Minibinder variants against L-fucose mutarotase

The target is L-fucose mutarotase, with the sequence: MSMQRLCYVLDLHDDAALIAQYERWHRPSEVWPEVVASLQQAGIAELEIFRSGDRLVMLMTVGEDYDPAAKAARDAGDPRIQAWEALMWRFQKALPGSAPGEKWREAGRIFALSEAVSVQQGSAA

The starting minibinder has the sequence: SNKTAEDIISMLEYLLELIPDKESREYEIVELIYIRFKDEGGKGMTQYGKNALWEFLQEVLEENQ

A model of the two together, with the target as the first chain:
């Protein structure tokens, strides 16, 4: 089973108290069980969120059959998930040019060391 | 049917009055959502998302009546 990583970016409002509250809500004991269940149901093997100042980076590890559109559709109709999203909206700041309902923006991978190594080893053959 | 940002704000205001423990986690959640809606309306939330949020708020209402 091959796994892949997906990377997303988002901002927070640049306010120290709001940032601290955002991090508190993401403590393992504080995140809502329904949010965790939704991630597990989608087949997400791991999800990590990193912060640098007011910028967030989310890394997800998923299988090849991961269907982000299907997850988004289920989440959009889930009252508990939408309440969580509304709560998060207090802290999160949409990136410039975001469409309505868009939060996390996917970042494209531009370099992988393993690919460079593979190509360079293959060209020696 | 479709809920507007004004519908959601009115419900949030009602819930802030109704919830008895103002130090509870439930009250904090409602208050944080209220502040964002009051300041920016439903900006960034789809119509489908607003309807789903309304269902959550109805659950909070039922639990406190």
């Amino acid at each position: 089973m091959s796994m892949q990583r997906l990377c997303y970016v988002l901002d927070l409002h640049d306010d120290a108290a709001l940032i601290a509250q955002y991090e508190r809500w993401h403590r393992p004991s504080e995140v809502w069980p329904e949010v965790v269940a939704s991630l597990q149901q989608a087949g997400i093997a791991e999800l990590e969120i990193f912060r640098s100042g007011d910028r967030l980076v989310m890394l997800m590890t998923v299988g090849e059959d991961y269907d982000p559109a299907a997850k988004a559709a289920r989440d959009a109709g889930d009252p508990r998930i939408q309440a969580w999203e509304a709560l998060m909206w207090r802290f999160q700041k949409a990136l410039p040019g975001s469409a309505p309902g868009e939060k996390w923006r996917e970042a494209g991978r531009i370099f992988a060391l393993s690919e460079a190594v593979s190509v360079q080893q293959g060209s020696a053959a | 049917s479709n809920k507007t940002a004004e519908d959601i704000i009115s419900m949030l205001e009602y819930l802030l009055e109704l919830i008895p423990d103002k130090e509870s986690r439930e009250y904090e959640i409602v208050e944080l959502i209220y502040i964002r809606f009051k300041d920016e309306g439903g900006k960034g939330m789809t119509q489908y998302g607003k309807n789903a949020l309304w269902e959550f708020l109805q659950e909070v209402l039922e639990e406190n009546q």

All structures and effects on binding described here come from computation, and none has been measured.

The change E55V, in helix 3 of the binder, ranks better than the starting design. Glu55 rests against the target's Pro79, and Val55 does the same, while a salt bridge from the binder's Glu59 to the target's Arg80 is lost. A small nonpolar side chain probably suits the proline ring better than a charged one does. This variant becomes the parent, the design on which further changes are made.

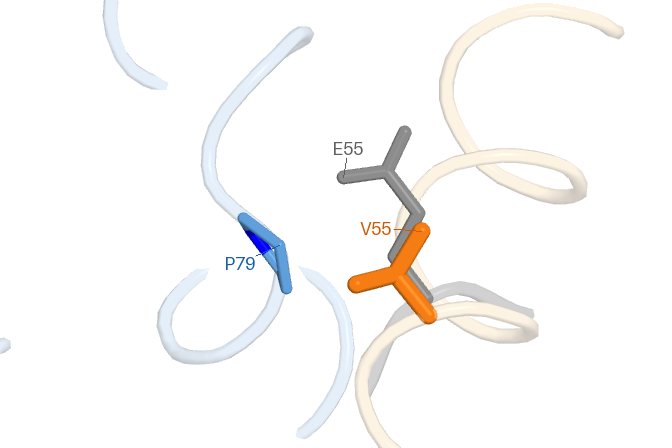
E55V beside the target's Pro79, with the old side chain in gray, the new one in orange and the target in blue. Only one of the repeated predictions is pictured each time, with dashes for its possible hydrogen bonds; a bond that most other predictions lack is treated as absent in the text.

In helix 2, I29L ranks far worse than the parent. Ile29 lies against the target's Trp25 and Trp32, whereas Leu29 keeps Trp32 but trades Trp25 for Leu87. The two side chains are equally large and similarly hydrophobic, so the cost seems to come from shape, since leucine branches one carbon farther from the backbone. Ile29 stays.

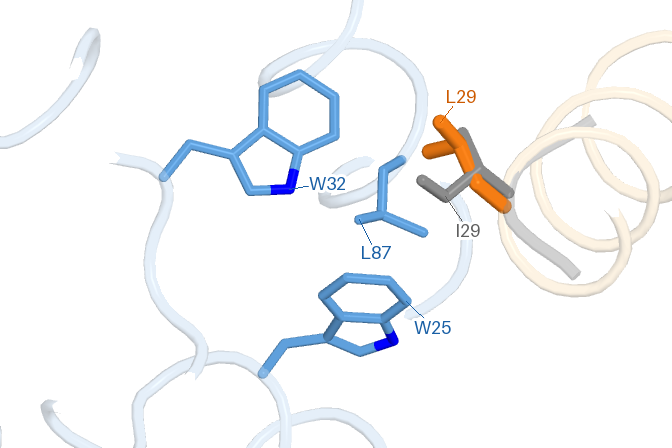
I29L with the target's Trp25, Trp32 and Leu87.

F56Y, in helix 3, leaves the ranking about the same. Either ring sits on the target's Pro79 and Ala83, and the added hydroxyl finds no partner on the target. Elsewhere, the binder's Arg25 gains a hydrogen bond to the backbone of the target's Glu30, and the binder's Arg36 loses one to the backbone of the target's Trp89. The parent keeps Phe56.

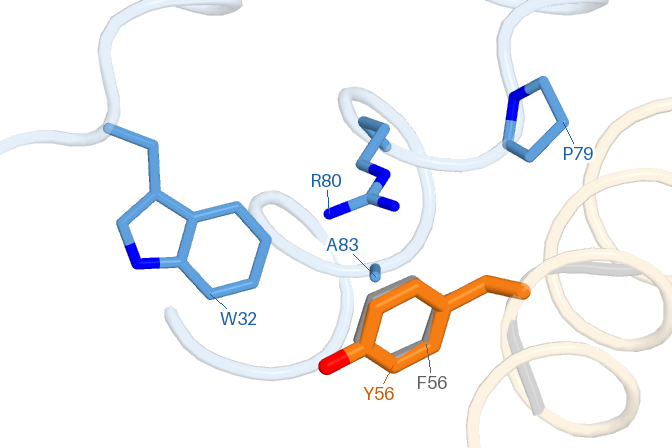
F56Y with the target's Trp32, Pro79, Arg80 and Ala83.

The helix 2 variant I33A ranks far worse. In the parent, Ile33 covers Ala86 and Leu87 on a target helix. With alanine there, the binder cannot be placed reliably on the target, so its new contacts are unknown. A lone methyl group is probably a poor fit for this hydrophobic patch, and the change is dropped.

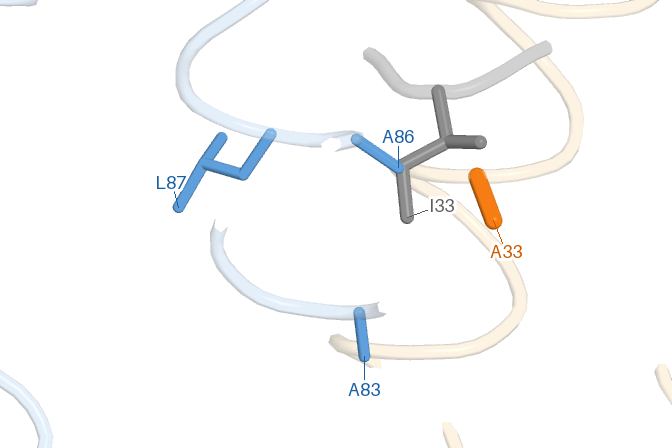
I33A near Ala83, Ala86 and Leu87 of the target.

With F56V, the design ranks far worse. The phenylalanine ring that lies across the target's Pro79 and Ala83 is removed, and the prediction gives no dependable arrangement of the complex. Valine is still nonpolar, which suggests that the position also needs the reach or flat face of a ring. Phe56 is retained.

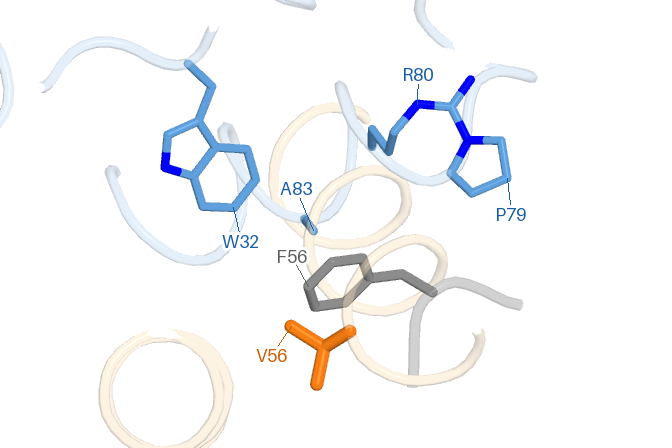
F56V laid onto the parent's pose, with the target's Trp32, Pro79, Arg80 and Ala83.

A52R, in helix 3, ranks far worse than the parent. Ala52 fits against the target's Gly77 and Gln82, but how the arginine variant would dock is uncertain. Alanine lets a helix come very close to its partner, and a long, charged side chain may have no room here. The parent keeps Ala52.

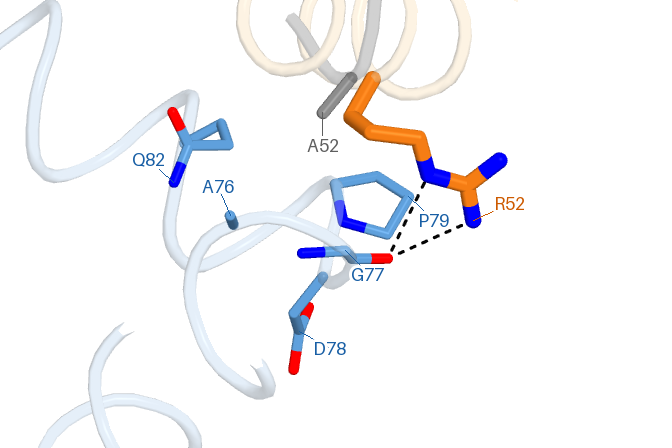
A52R among the target's Ala76, Gly77, Asp78, Pro79 and Gln82.

G44Y, in the loop between helices 2 and 3, ranks far better. Gly44 only grazes the target's Trp89 and Gly101. Tyr44 presses against both, reaches the target's Lys103, and forms hydrogen bonds to the target backbone at Glu85 and Ala86. The salt bridge from the binder's Glu59 to the target's Arg80 also returns. The gain plausibly comes from filling unused space with a side chain that offers both a broad ring and a polar tip. The new parent carries Tyr44 and Val55.

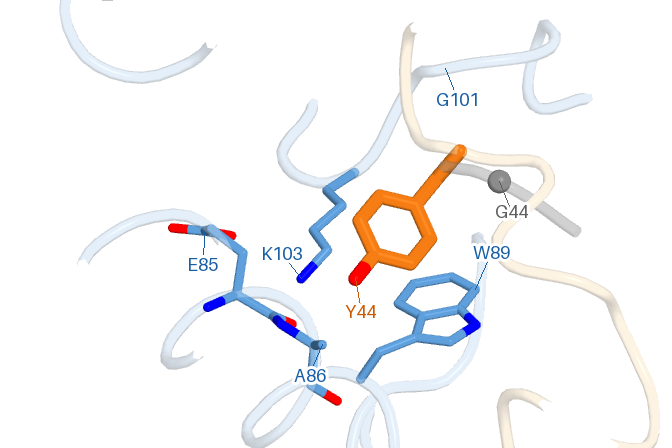
G44Y with the target's Glu85, Ala86, Trp89, Gly101 and Lys103.

On this parent, F56M ranks far worse. Phe56 now touches the target's Arg80 as well as Pro79 and Ala83, while the methionine variant has no well-defined position on the target. Methionine is hydrophobic and longer than valine, so the missing quality may be the rigid, flat surface of the ring. The change is not kept.

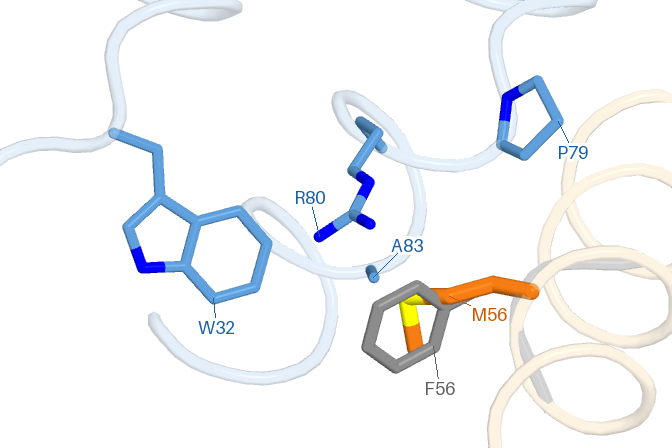
F56M superimposed on the parent's pose, beside the target's Trp32, Pro79, Arg80 and Ala83.

The change I29R ranks far worse. Arg29 touches the target's Trp25 and Trp32 just as Ile29 does, so the contacts alone do not explain the result. Arginine can stack on tryptophan, but partly burying its charge may be costly. Taken with the leucine variant, this suggests a site suited to the compact shape of isoleucine, which stays.

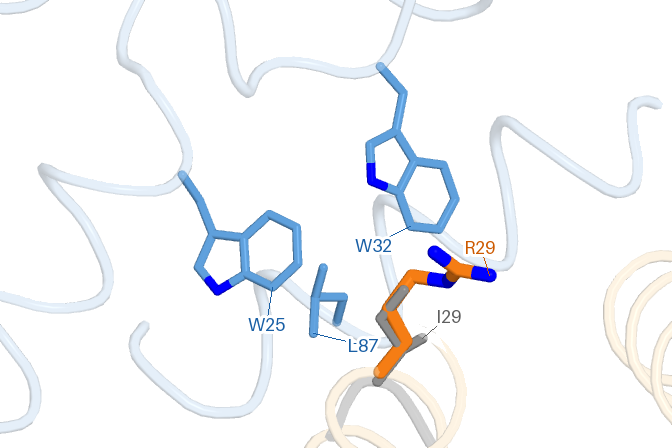
I29R next to Trp25, Trp32 and Leu87 of the target.

Y48E, early in helix 3, ranks better. In the parent, Tyr48 makes only glancing contact with the target's Ala76, whereas Glu48 settles against both Ala76 and Gly77. The glutamate forms no salt bridge with the target, and the one between the binder's Glu59 and the target's Arg80 disappears again, so a closer fit is a likelier explanation than charge pairing. Glu48 joins Tyr44 and Val55 in the parent.

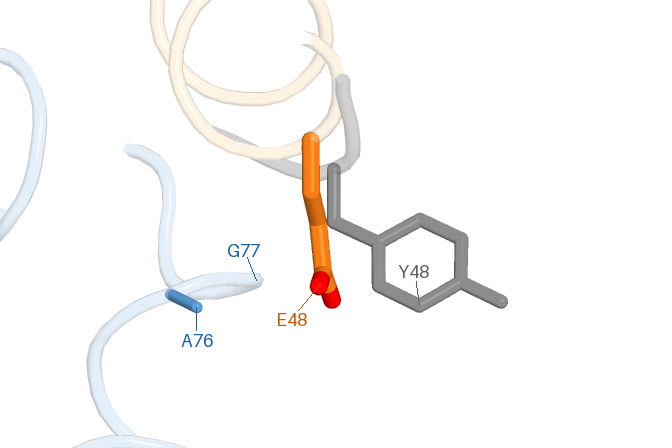
Y48E with the target's Ala76 and Gly77.

Back in helix 2, I33F ranks far worse. Ile33 lies on the target's Ala86 and Leu87, and with phenylalanine in its place no trustworthy model of the complex emerges. The ring is hydrophobic but may be too bulky for the space between the helices. Since alanine also ranks far worse, the site appears to need a particular size and shape. Ile33 is retained.

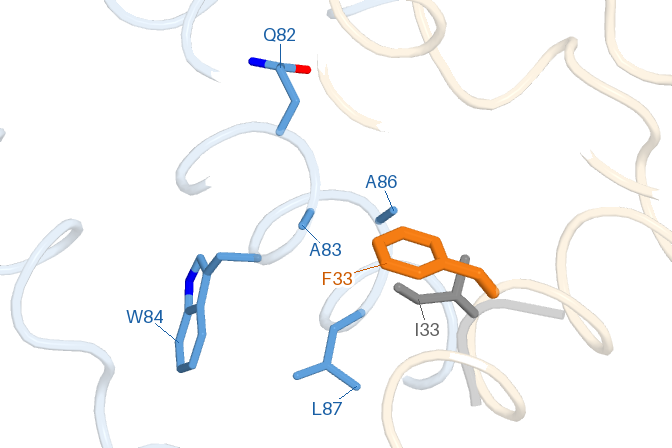
I33F laid onto the parent's pose, with the target's Gln82, Ala83, Trp84, Ala86 and Leu87.

F56Y, made again on the updated parent, ranks about level with it. Tyr56 meets the same target residues as Phe56, namely Pro79, Arg80 and Ala83. In both backgrounds the ring appears to do the work, and the hydroxyl is tolerated without adding anything. Phe56 remains.

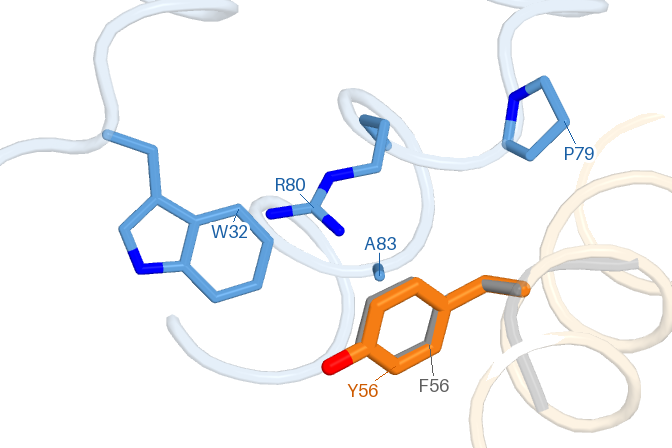
F56Y on the updated parent, beside the target's Trp32, Pro79, Arg80 and Ala83.

K3Y, in the loop at the binder's amino terminus, makes little difference to the ranking. Neither Lys3 nor Tyr3 is in consistent contact with the target, which probably explains why exchanging a positive charge for an aromatic ring matters so little. The parent keeps Lys3.

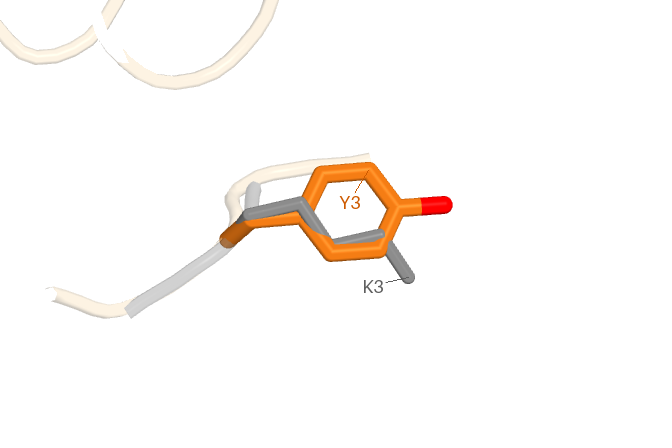
K3Y, with no target residue near enough to be drawn.

The variant F56E ranks far worse. It replaces the ring that spans the target's Pro79, Arg80 and Ala83 with a carboxylate, and the binder's placement becomes uncertain. Glutamate could in principle pair with Arg80, but that possibility does not appear to make up for losing the aromatic surface, which valine and methionine also lack. The change is discarded.

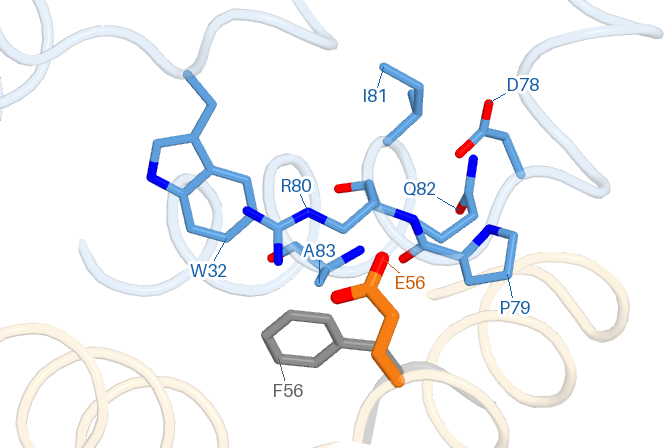
F56E overlaid on the parent's pose, with the target's Trp32 and the stretch from Asp78 to Ala83.

In helix 3, L53F ranks about the same as the parent. Leu53 rests on the target's Ala83 and Ala86, and Phe53 keeps both while reaching Gln82. The binder's Glu40 gains a hydrogen bond to the target's Trp89. The binder's Tyr44 now touches the target's Glu85 and hydrogen bonds to its backbone, but loses a backbone-to-backbone hydrogen bond with the target's Gly101. There seems to be room for a larger hydrophobic side chain, though the added contacts bring no clear benefit. Leu53 stays.

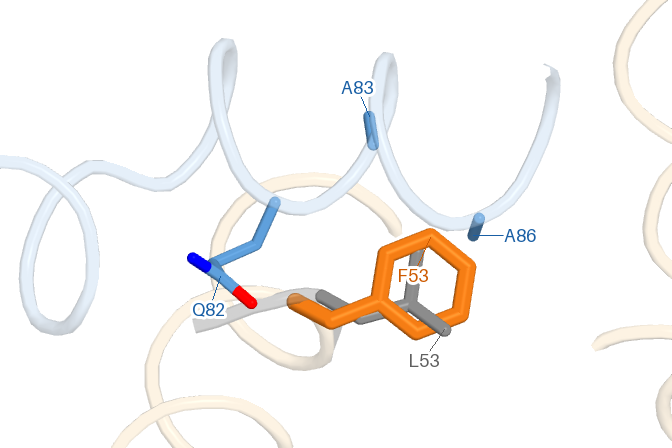
L53F with the target's Gln82, Ala83 and Ala86.

With I33G, the design ranks far worse. Glycine removes the side chain that covers the target's Ala86 and Leu87, and the complex can no longer be modelled with confidence. Glycine may also destabilize helix 2, but alanine favors helices and ranks far worse too, so the loss of isoleucine's fit is the simpler inference. The parent keeps Ile33.

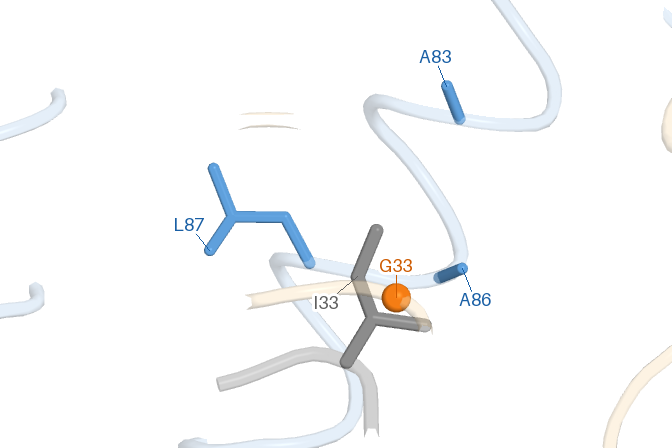
I33G near the target's Ala83, Ala86 and Leu87.

R25K, in helix 2, ranks on a par with the parent. Like Arg25, Lys25 lies along the target's Trp25 and forms a salt bridge with the target's Glu30. Both residues have a nonpolar stem ending in a positive charge, which seems to be enough here. Arg25 is retained.

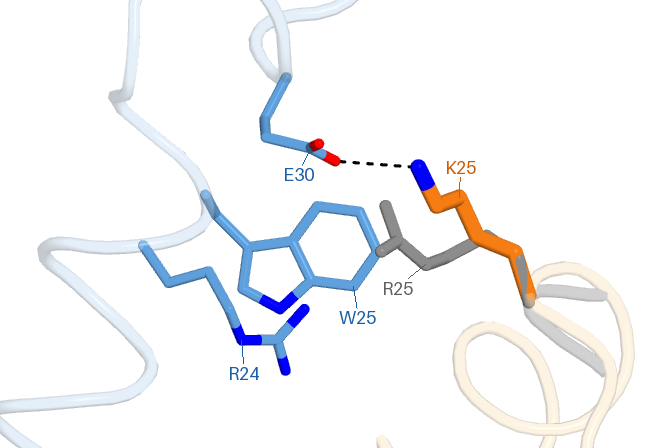
R25K with the target's Arg24, Trp25 and Glu30.

The change E48V ranks worse. Glu48 meets the target's Ala76 and Gly77, while the shorter Val48 touches only Ala76. Tyrosine also missed Gly77 when compared with glutamate, so reaching both residues may be what sets glutamate apart. Glu48 stays.

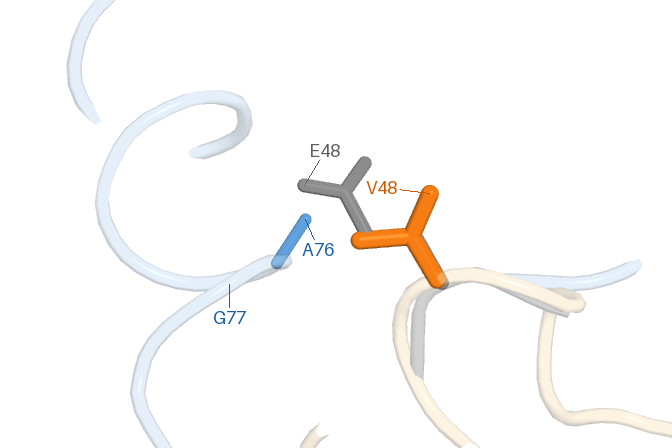
E48V beside the target's Ala76 and Gly77.

The best design overall carries G44Y, Y48E and E55V. It ranks far better than the starting design, and its interface is predicted with confidence. Its sequence is: SNKTAEDIISMLEYLLELIPDKESREYEIVELIYIRFKDEGGKYMTQEGKNALWVFLQEVLEENQ

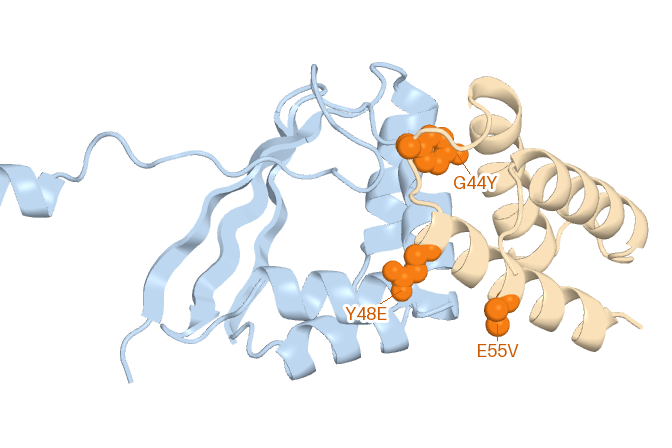
The whole final complex, with the target in pale blue, the binder in pale orange and the binder's Tyr44, Glu48 and Val55 side chains as orange spheres.

Against this target, the predictions favor a closely fitted nonpolar center on binder helices 2 and 3. They prefer isoleucine at position 29, against the target's Trp25 and Trp32, and at position 33, against its Ala86 and Leu87. Position 56 does best with an aromatic ring, phenylalanine or tyrosine, over the target's Pro79, Arg80 and Ala83. Position 52 probably needs to stay small, although only arginine is compared with alanine there, while position 53 accepts leucine or phenylalanine. The binder's Leu32 and Arg36 also make extensive contact around the target's Arg90, but no variant tests them.

Around that center, the predictions favor tyrosine at position 44, which in the final design lies on the target's Trp89 and shares a backbone hydrogen bond with its Gly101. They also favor valine at 55 against the target's Pro79 and glutamate at 48 against its Ala76 and Gly77, and they accept arginine or lysine at 25 opposite its Glu30. The salt bridge from the binder's Glu59 appears dispensable. The changes to avoid are removing the ring at 56, shrinking or enlarging Ile33, reshaping or charging Ile29, and putting a long, charged side chain at 52.